Reading the interface of a minibinder against an X8 domain protein

The starting design is a helical minibinder of 93 residues, and its target is an X8 domain-containing protein from the Pentapetalae group of flowering plants. Nothing here has been measured: every structure and every effect on binding is a prediction.

Target sequence: MMTKSIGSMLIFLFLYLNAGGHLKFANGTATWCVAKFSASEIELNANIEYACKMLGDCKIIEAGGSCFYPNTPLNHASVVMNQYYAKNGRNDWDCYFSGSALIVITDPSYGNCKYA

Starting binder sequence: NVLEKLSEEDQKALSKFMQFAYYYEQTDEDEDDDVSKADKKEAYRGLPVAMVELGEATEEEAEEEVEGLSKKEKIKLAKKEFKKMKEYMKENQ

Computed backbone of the complex, before any changes:
């Protein structure tokens, strides 16, 4: 009887500790990586190319994708730079992009476009 | 998507507007010197686009209203319209 209760508590502690480790960036707030609106289109397009290469696909910002509109480098870069940031663990350095990005604490999602 | 009908120029203006408004949502500051005058001007062009799309004004009315605002008033309006635009796009998928 007591061993069942102890085993359940250890499982909850394990999940809690692992969730706590994964939630350290969400300790009160989640974070996202968005493109600076002052970034040049050259920078934005370079960031898109890099992020899409590292992600392996960028269907979300392609025609028919939920983040295609507004159809601009600024919007597309912001979405995939965040997707890269999220995939790599949301570390500060994953949002560097040569200084063309910023880390934010408010969900930047809009319409059907959900940021990772 | 409700935005696909907008011209390429209007989509660019709206993108700058949305990022600008989002940036100032992240801070409790009024507009600071870190944002260039040219970038502000381009972002402010997106305010009338948002107002027209939301059905709040004609293009001429929206442009006139925005032009008459102080810098602080433009930022305040941008935050207000951005919140509405997010909800509008969610409802009009």

The binder lays its first helix across the target. At one end, the binder's opening loop and Gln11 meet the target loop carrying Tyr69, Pro70 and Asn71. Farther along, binder residues Gln19, Phe20 and Tyr23 gather around the target's Phe37, while Tyr22 and Gln26 reach the stretch from Val104 to Pro108. The binder's Met18 and, from the fourth helix, Met89 lie against the target's Tyr110. Each step makes a mutation in the best design so far, called the incumbent, and is judged against it.

The first step puts glutamine in place of the binder's Asn1, and predicted binding is greatly reduced. Asn1, at the tip of the opening loop, rests against the target's Tyr69. Glutamine offers the same amide on a longer arm, yet the variant cannot be placed on the target with confidence. The contacts do not explain so large an effect.

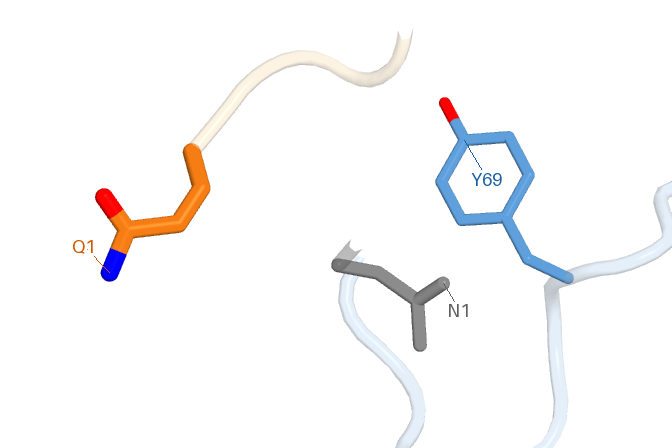
Glutamine in place of Asn1 near the target's Tyr69, overlaid on the earlier pose, with the old side chain gray, the new one orange and target residues blue. The close-ups each come from a single predicted structure, whose polar contacts are dashed; the text goes by what most predictions agree on, which may be fewer bonds.

With leucine in place of Lys12, the target is expected to find the binder a looser partner. Lys12, on the first helix, lies against the target's Thr72, and the leucine variant has no dependable docked structure. The target's acidic Glu41 is nearby, so this spot may suit a positive charge better than a plain hydrocarbon.

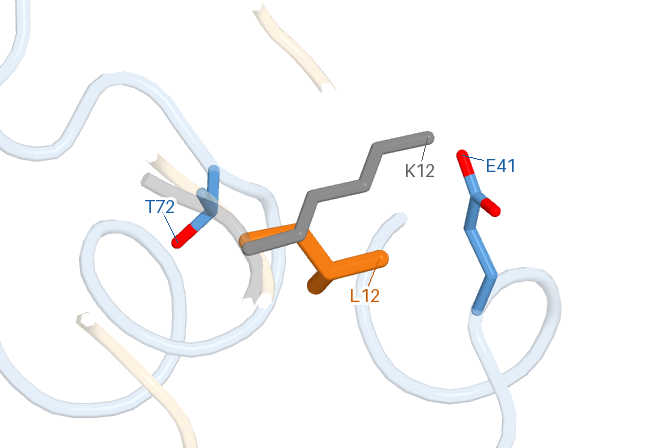
Leucine in place of Lys12, with the target's Glu41 and Thr72.

Carrying methionine in place of Tyr23, the binder is predicted to be about as strong as the incumbent. The tyrosine, on the first helix, touches the target's Phe37 and Leu102, whereas methionine keeps only Leu102. The binder's Gln11 also loses touch with the target's Pro70, and its Tyr22 with Val34. A flexible hydrophobic chain seems adequate here, but with no gain, the tyrosine stays.

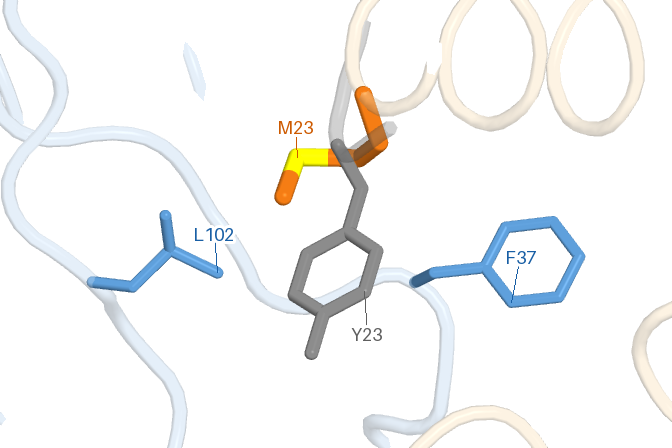
Methionine in place of Tyr23, with the target's Phe37 and Leu102.

Modelled binding is reduced with leucine in place of Glu4. This glutamate belongs to the opening loop and leans on the target's Tyr69, while the leucine variant finds no reliable position. A tyrosine has a hydroxyl as well as a ring, and its exposed surroundings may favor a polar neighbor.

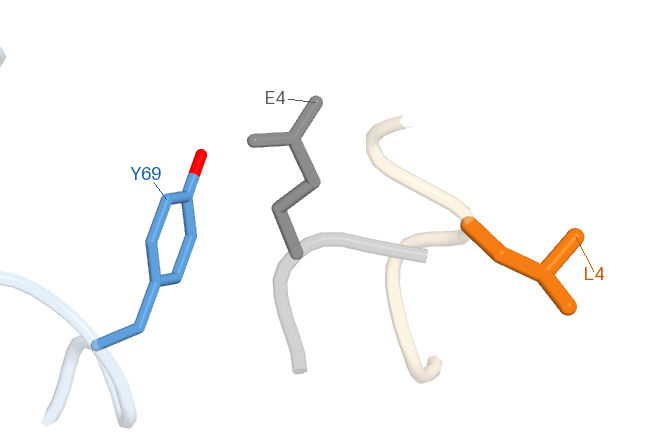
Leucine in place of Glu4, overlaid on the earlier pose beside the target's Tyr69.

Given leucine in place of Met89, the binder is predicted to be a tighter partner. Both side chains reach from the fourth helix to the target's Tyr110, so the contact itself is preserved. Leucine is branched and less flexible, and may give up less freedom when it settles against the ring. Leu89 joins the incumbent.

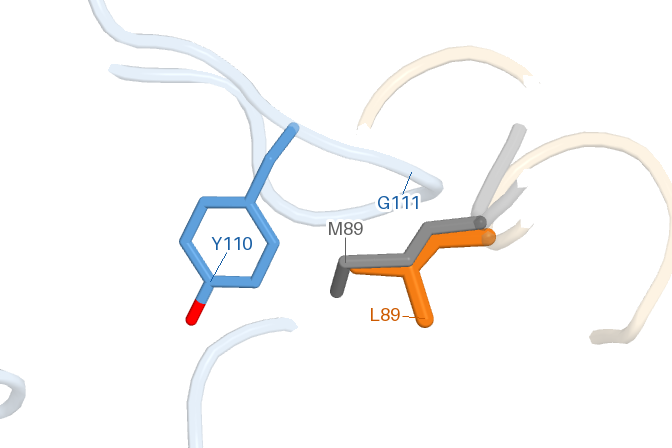
Leucine in place of Met89, with the target's Tyr110 and Gly111.

With leucine in place of Lys40, the binder is computed to be much weaker than the incumbent. Lys40, on the second helix, has no consistent contact with the target, and the variant yields no trustworthy complex. No lost contact accounts for this, and the lysine remains.

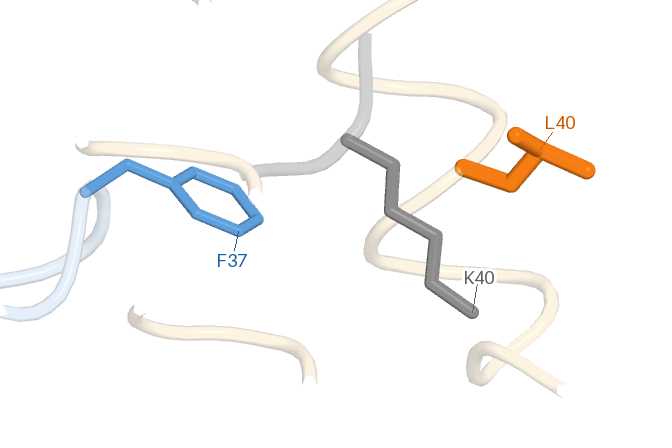
Leucine in place of Lys40, overlaid on the earlier pose near the target's Phe37.

Predicted binding is greatly improved with valine in place of Thr27. In the loop just after the first helix, the threonine makes no lasting contact, and the valine only grazes the target's Leu102. The larger changes lie elsewhere. The binder's Gln19 gains a hydrogen bond to the backbone of the target's Ala35, its Tyr24 meets Phe37, and its Asp34 forms a salt bridge with Lys36, although its Gln26 gives up a hydrogen bond to Thr106. Exchanging a hydroxyl for a methyl beside a hydrophobic residue may let this whole region seat better. Val27 is carried forward.

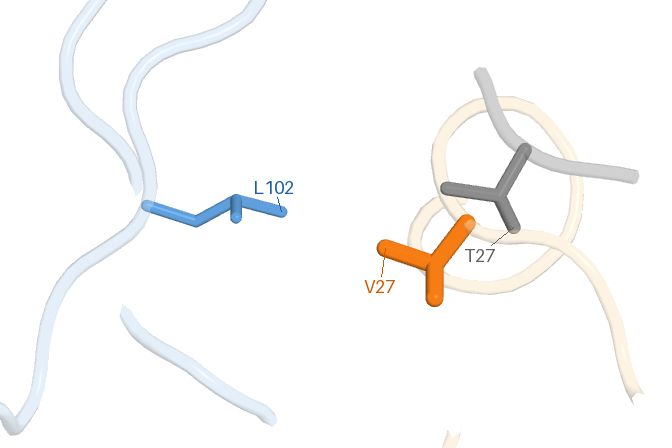
Valine in place of Thr27, with the target's Leu102.

If arginine is put in place of Tyr24, the target is expected to find a far looser partner. Tyr24, on the first helix, has just come to rest against the target's Phe37, and with arginine the docking becomes uncertain. A long, charged chain is probably a poor substitute for a ring in this hydrophobic cluster.

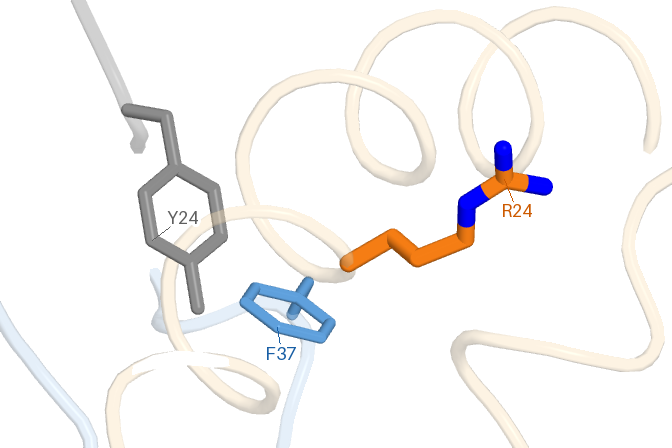
Arginine in place of Tyr24, overlaid on the earlier pose beside the target's Phe37.

Carrying histidine in place of Lys86, the binder is predicted to be far weaker than the incumbent. From the fourth helix, the lysine brushes the target's Asp107, Ser109 and Gly111. Histidine looks better locally, lying against Ser109 and hydrogen bonding to the backbone there and at Asp107. However, the contacts with the target's Ala35, Lys36 and Phe37 that arrived with Val27 all disappear. A closer grip on one edge may pull the binder off the other, so a mutation has to be judged across the whole interface.

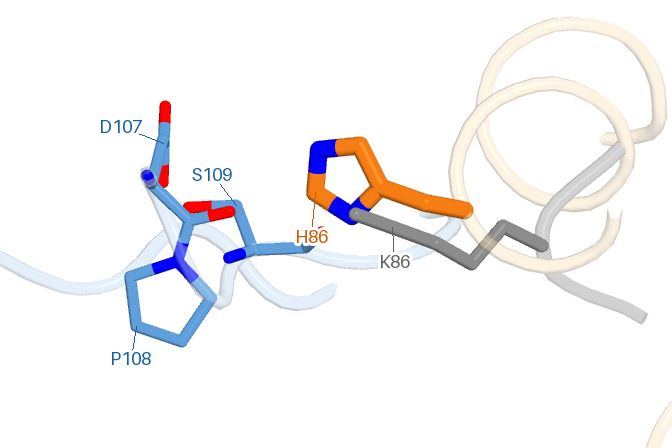
Histidine in place of Lys86, with the target's Asp107, Pro108 and Ser109.

Computed binding falls sharply with aspartate in place of Tyr22. The tyrosine extends from the first helix over the target's Val34, Val104 and Pro108 and hydrogen bonds to the backbone of Thr106. The aspartate variant has no convincing placement. A short, charged side chain would leave this hydrophobic patch poorly covered and be costly to strip of water.

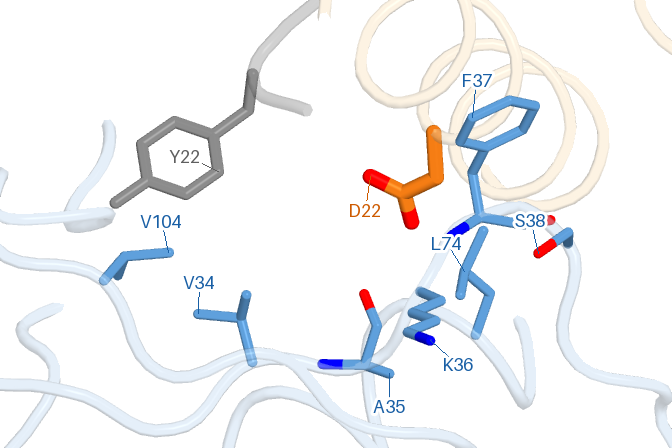
Aspartate in place of Tyr22, overlaid on the earlier pose among target residues including Val34, Phe37 and Val104.

With leucine in place of Tyr22, the target is predicted to gain a tighter partner. Leucine gives up the hydrogen bond and both target valines, sitting instead against Thr106 and Pro108. Taken with the aspartate result, this suggests that the position needs nonpolar surface more than a ring or a hydroxyl, and that a compact side chain fits more comfortably. Leu22 enters the incumbent.

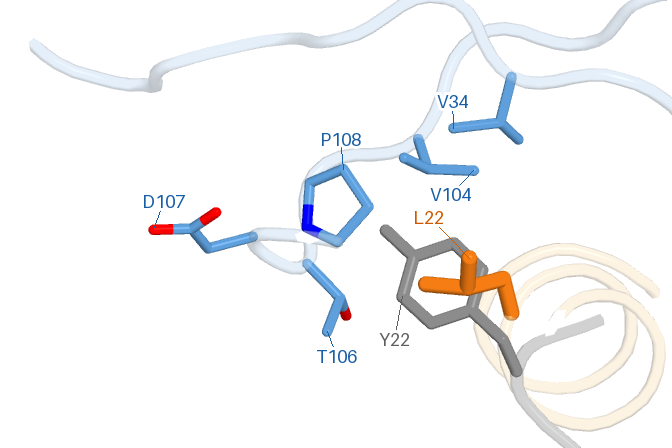
Leucine in place of Tyr22, with the target's Val34, Val104 and Thr106 to Pro108.

Carrying tyrosine in place of Phe20, the binder is expected to be little different from the incumbent. Either ring reaches from the first helix to the target's Phe37, and the added hydroxyl finds no partner on the target. The ring appears to do the work, and phenylalanine is retained.

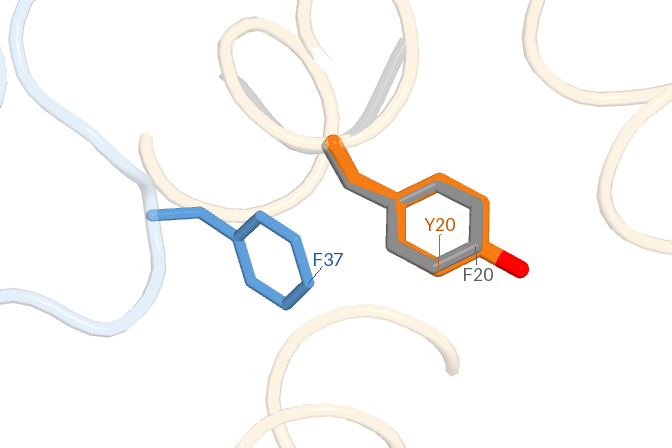
Tyrosine in place of Phe20, with the target's Phe37.

Predicted binding is greatly reduced with threonine in place of Gln11. Early in the first helix, the glutamine lies along the target's Pro70 and hydrogen bonds to the backbone of Asn71. The threonine variant cannot be docked reliably. Threonine is polar too, but probably too short to span the gap, and its branching is less suited to a helix.

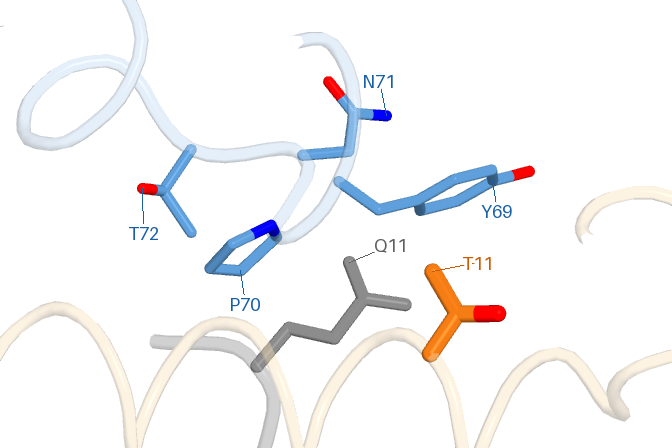
Threonine in place of Gln11, overlaid on the earlier pose beside the target's Tyr69 to Thr72.

Given tyrosine in place of Leu89, the binder is modelled as an essentially unchanged partner. The larger ring loses leucine's contact with the target's Tyr110 and only skims Gly111. Meanwhile, the binder's Leu3 picks up Tyr110, its Met18 reaches Pro70, and its Asp39 meets Phe37. These gains may offset the loss, and leucine stays.

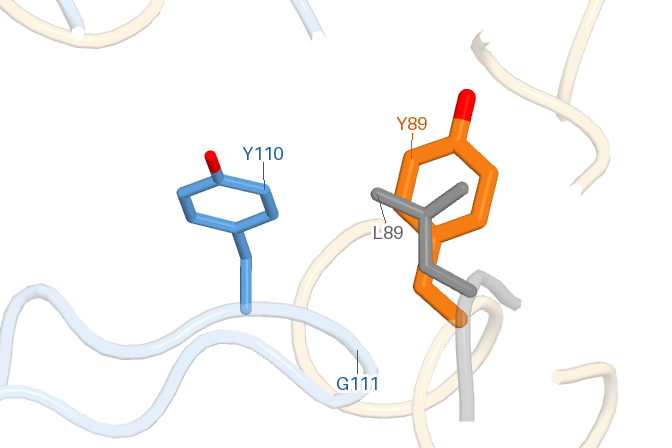
Tyrosine in place of Leu89, with the target's Tyr110 and Gly111.

Leucine in place of Lys40 now comes up again, and the binder is predicted to be stronger than the incumbent. Here the lysine already grazes the target's Phe37, and leucine makes full contact with the ring, while the binder's Glu25 gains contact with Thr106. This same mutation fared very badly before Val27 and Leu22 were present. Together or singly, they may have brought the second helix close enough for a hydrophobic side chain to pay off. Leu40 is kept.

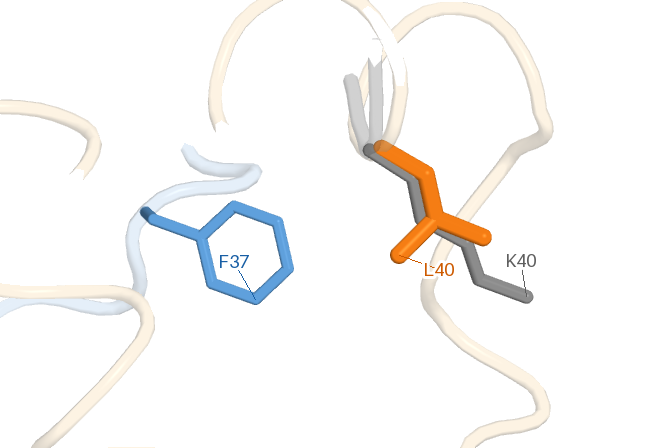
Leucine in place of Lys40, with the target's Phe37.

Modelled binding drops steeply with aspartate in place of Leu89. The binder shifts on the target, and position 89 leaves Tyr110 for the target's His22 and Leu23, hydrogen bonding to the backbone of the latter. The salt bridge from the binder's Asp34 to the target's Lys36 is lost, as is the contact of its Gln93 with Asn112. Since methionine, leucine and tyrosine all preserve the pose, a small charged group seems to be what this site rejects.

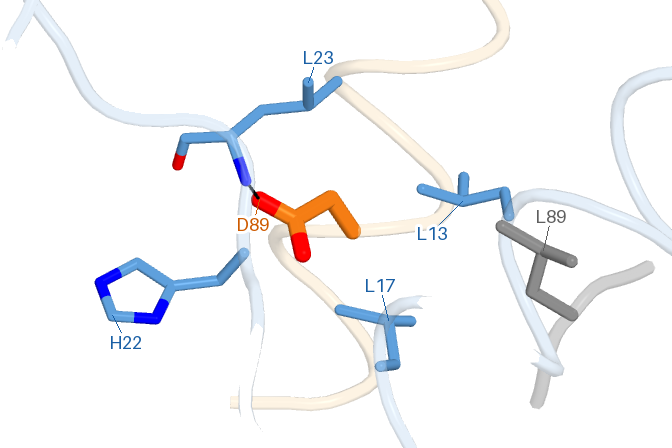
Aspartate in place of Leu89, with the old binder overlaid on the new pose near the target's Leu13, Leu17, His22 and Leu23.

The best design overall carries Leu22, Val27, Leu40 and Leu89. It is predicted to bind far better than the starting design, and its interface is modelled with confidence.

Final binder sequence: NVLEKLSEEDQKALSKFMQFALYYEQVDEDEDDDVSKADLKEAYRGLPVAMVELGEATEEEAEEEVEGLSKKEKIKLAKKEFKKMKEYLKENQ

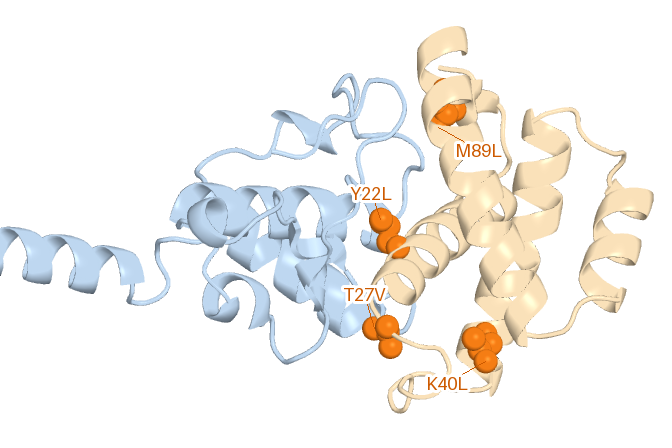
The final complex, with the target pale blue, the binder pale orange and side chains that differ from the start as orange spheres.

The predictions favor a binder that covers the target's exposed hydrophobic groups. The target's Phe37 is the hub, met by aromatic rings at binder positions 20 and 24 and, once the surrounding residues allow it, leucine at 40. Tyrosine or methionine serves at 23 and valine at 27, both near the target's Leu102. Leucine is favored at 22, against the target's Thr106 and Pro108, and suits 89, against Tyr110, though tyrosine does about as well there.

Around these patches, the predictions favor polar side chains with enough reach. In the final model, the binder's Gln11 bonds to the backbone of the target's Asn71 and its Gln19 to Ala35 and Ser78, while its Lys12 and Asp34 pair with the target's Glu41 and Lys36. Asn1, Glu4 and Lys86 are best left as they are on this evidence. The changes to avoid are aspartate at 22 or 89, arginine at 24, leucine at 4 or 12, a short side chain at 11, and new local bonds that come at the cost of the contacts around the target's Phe37.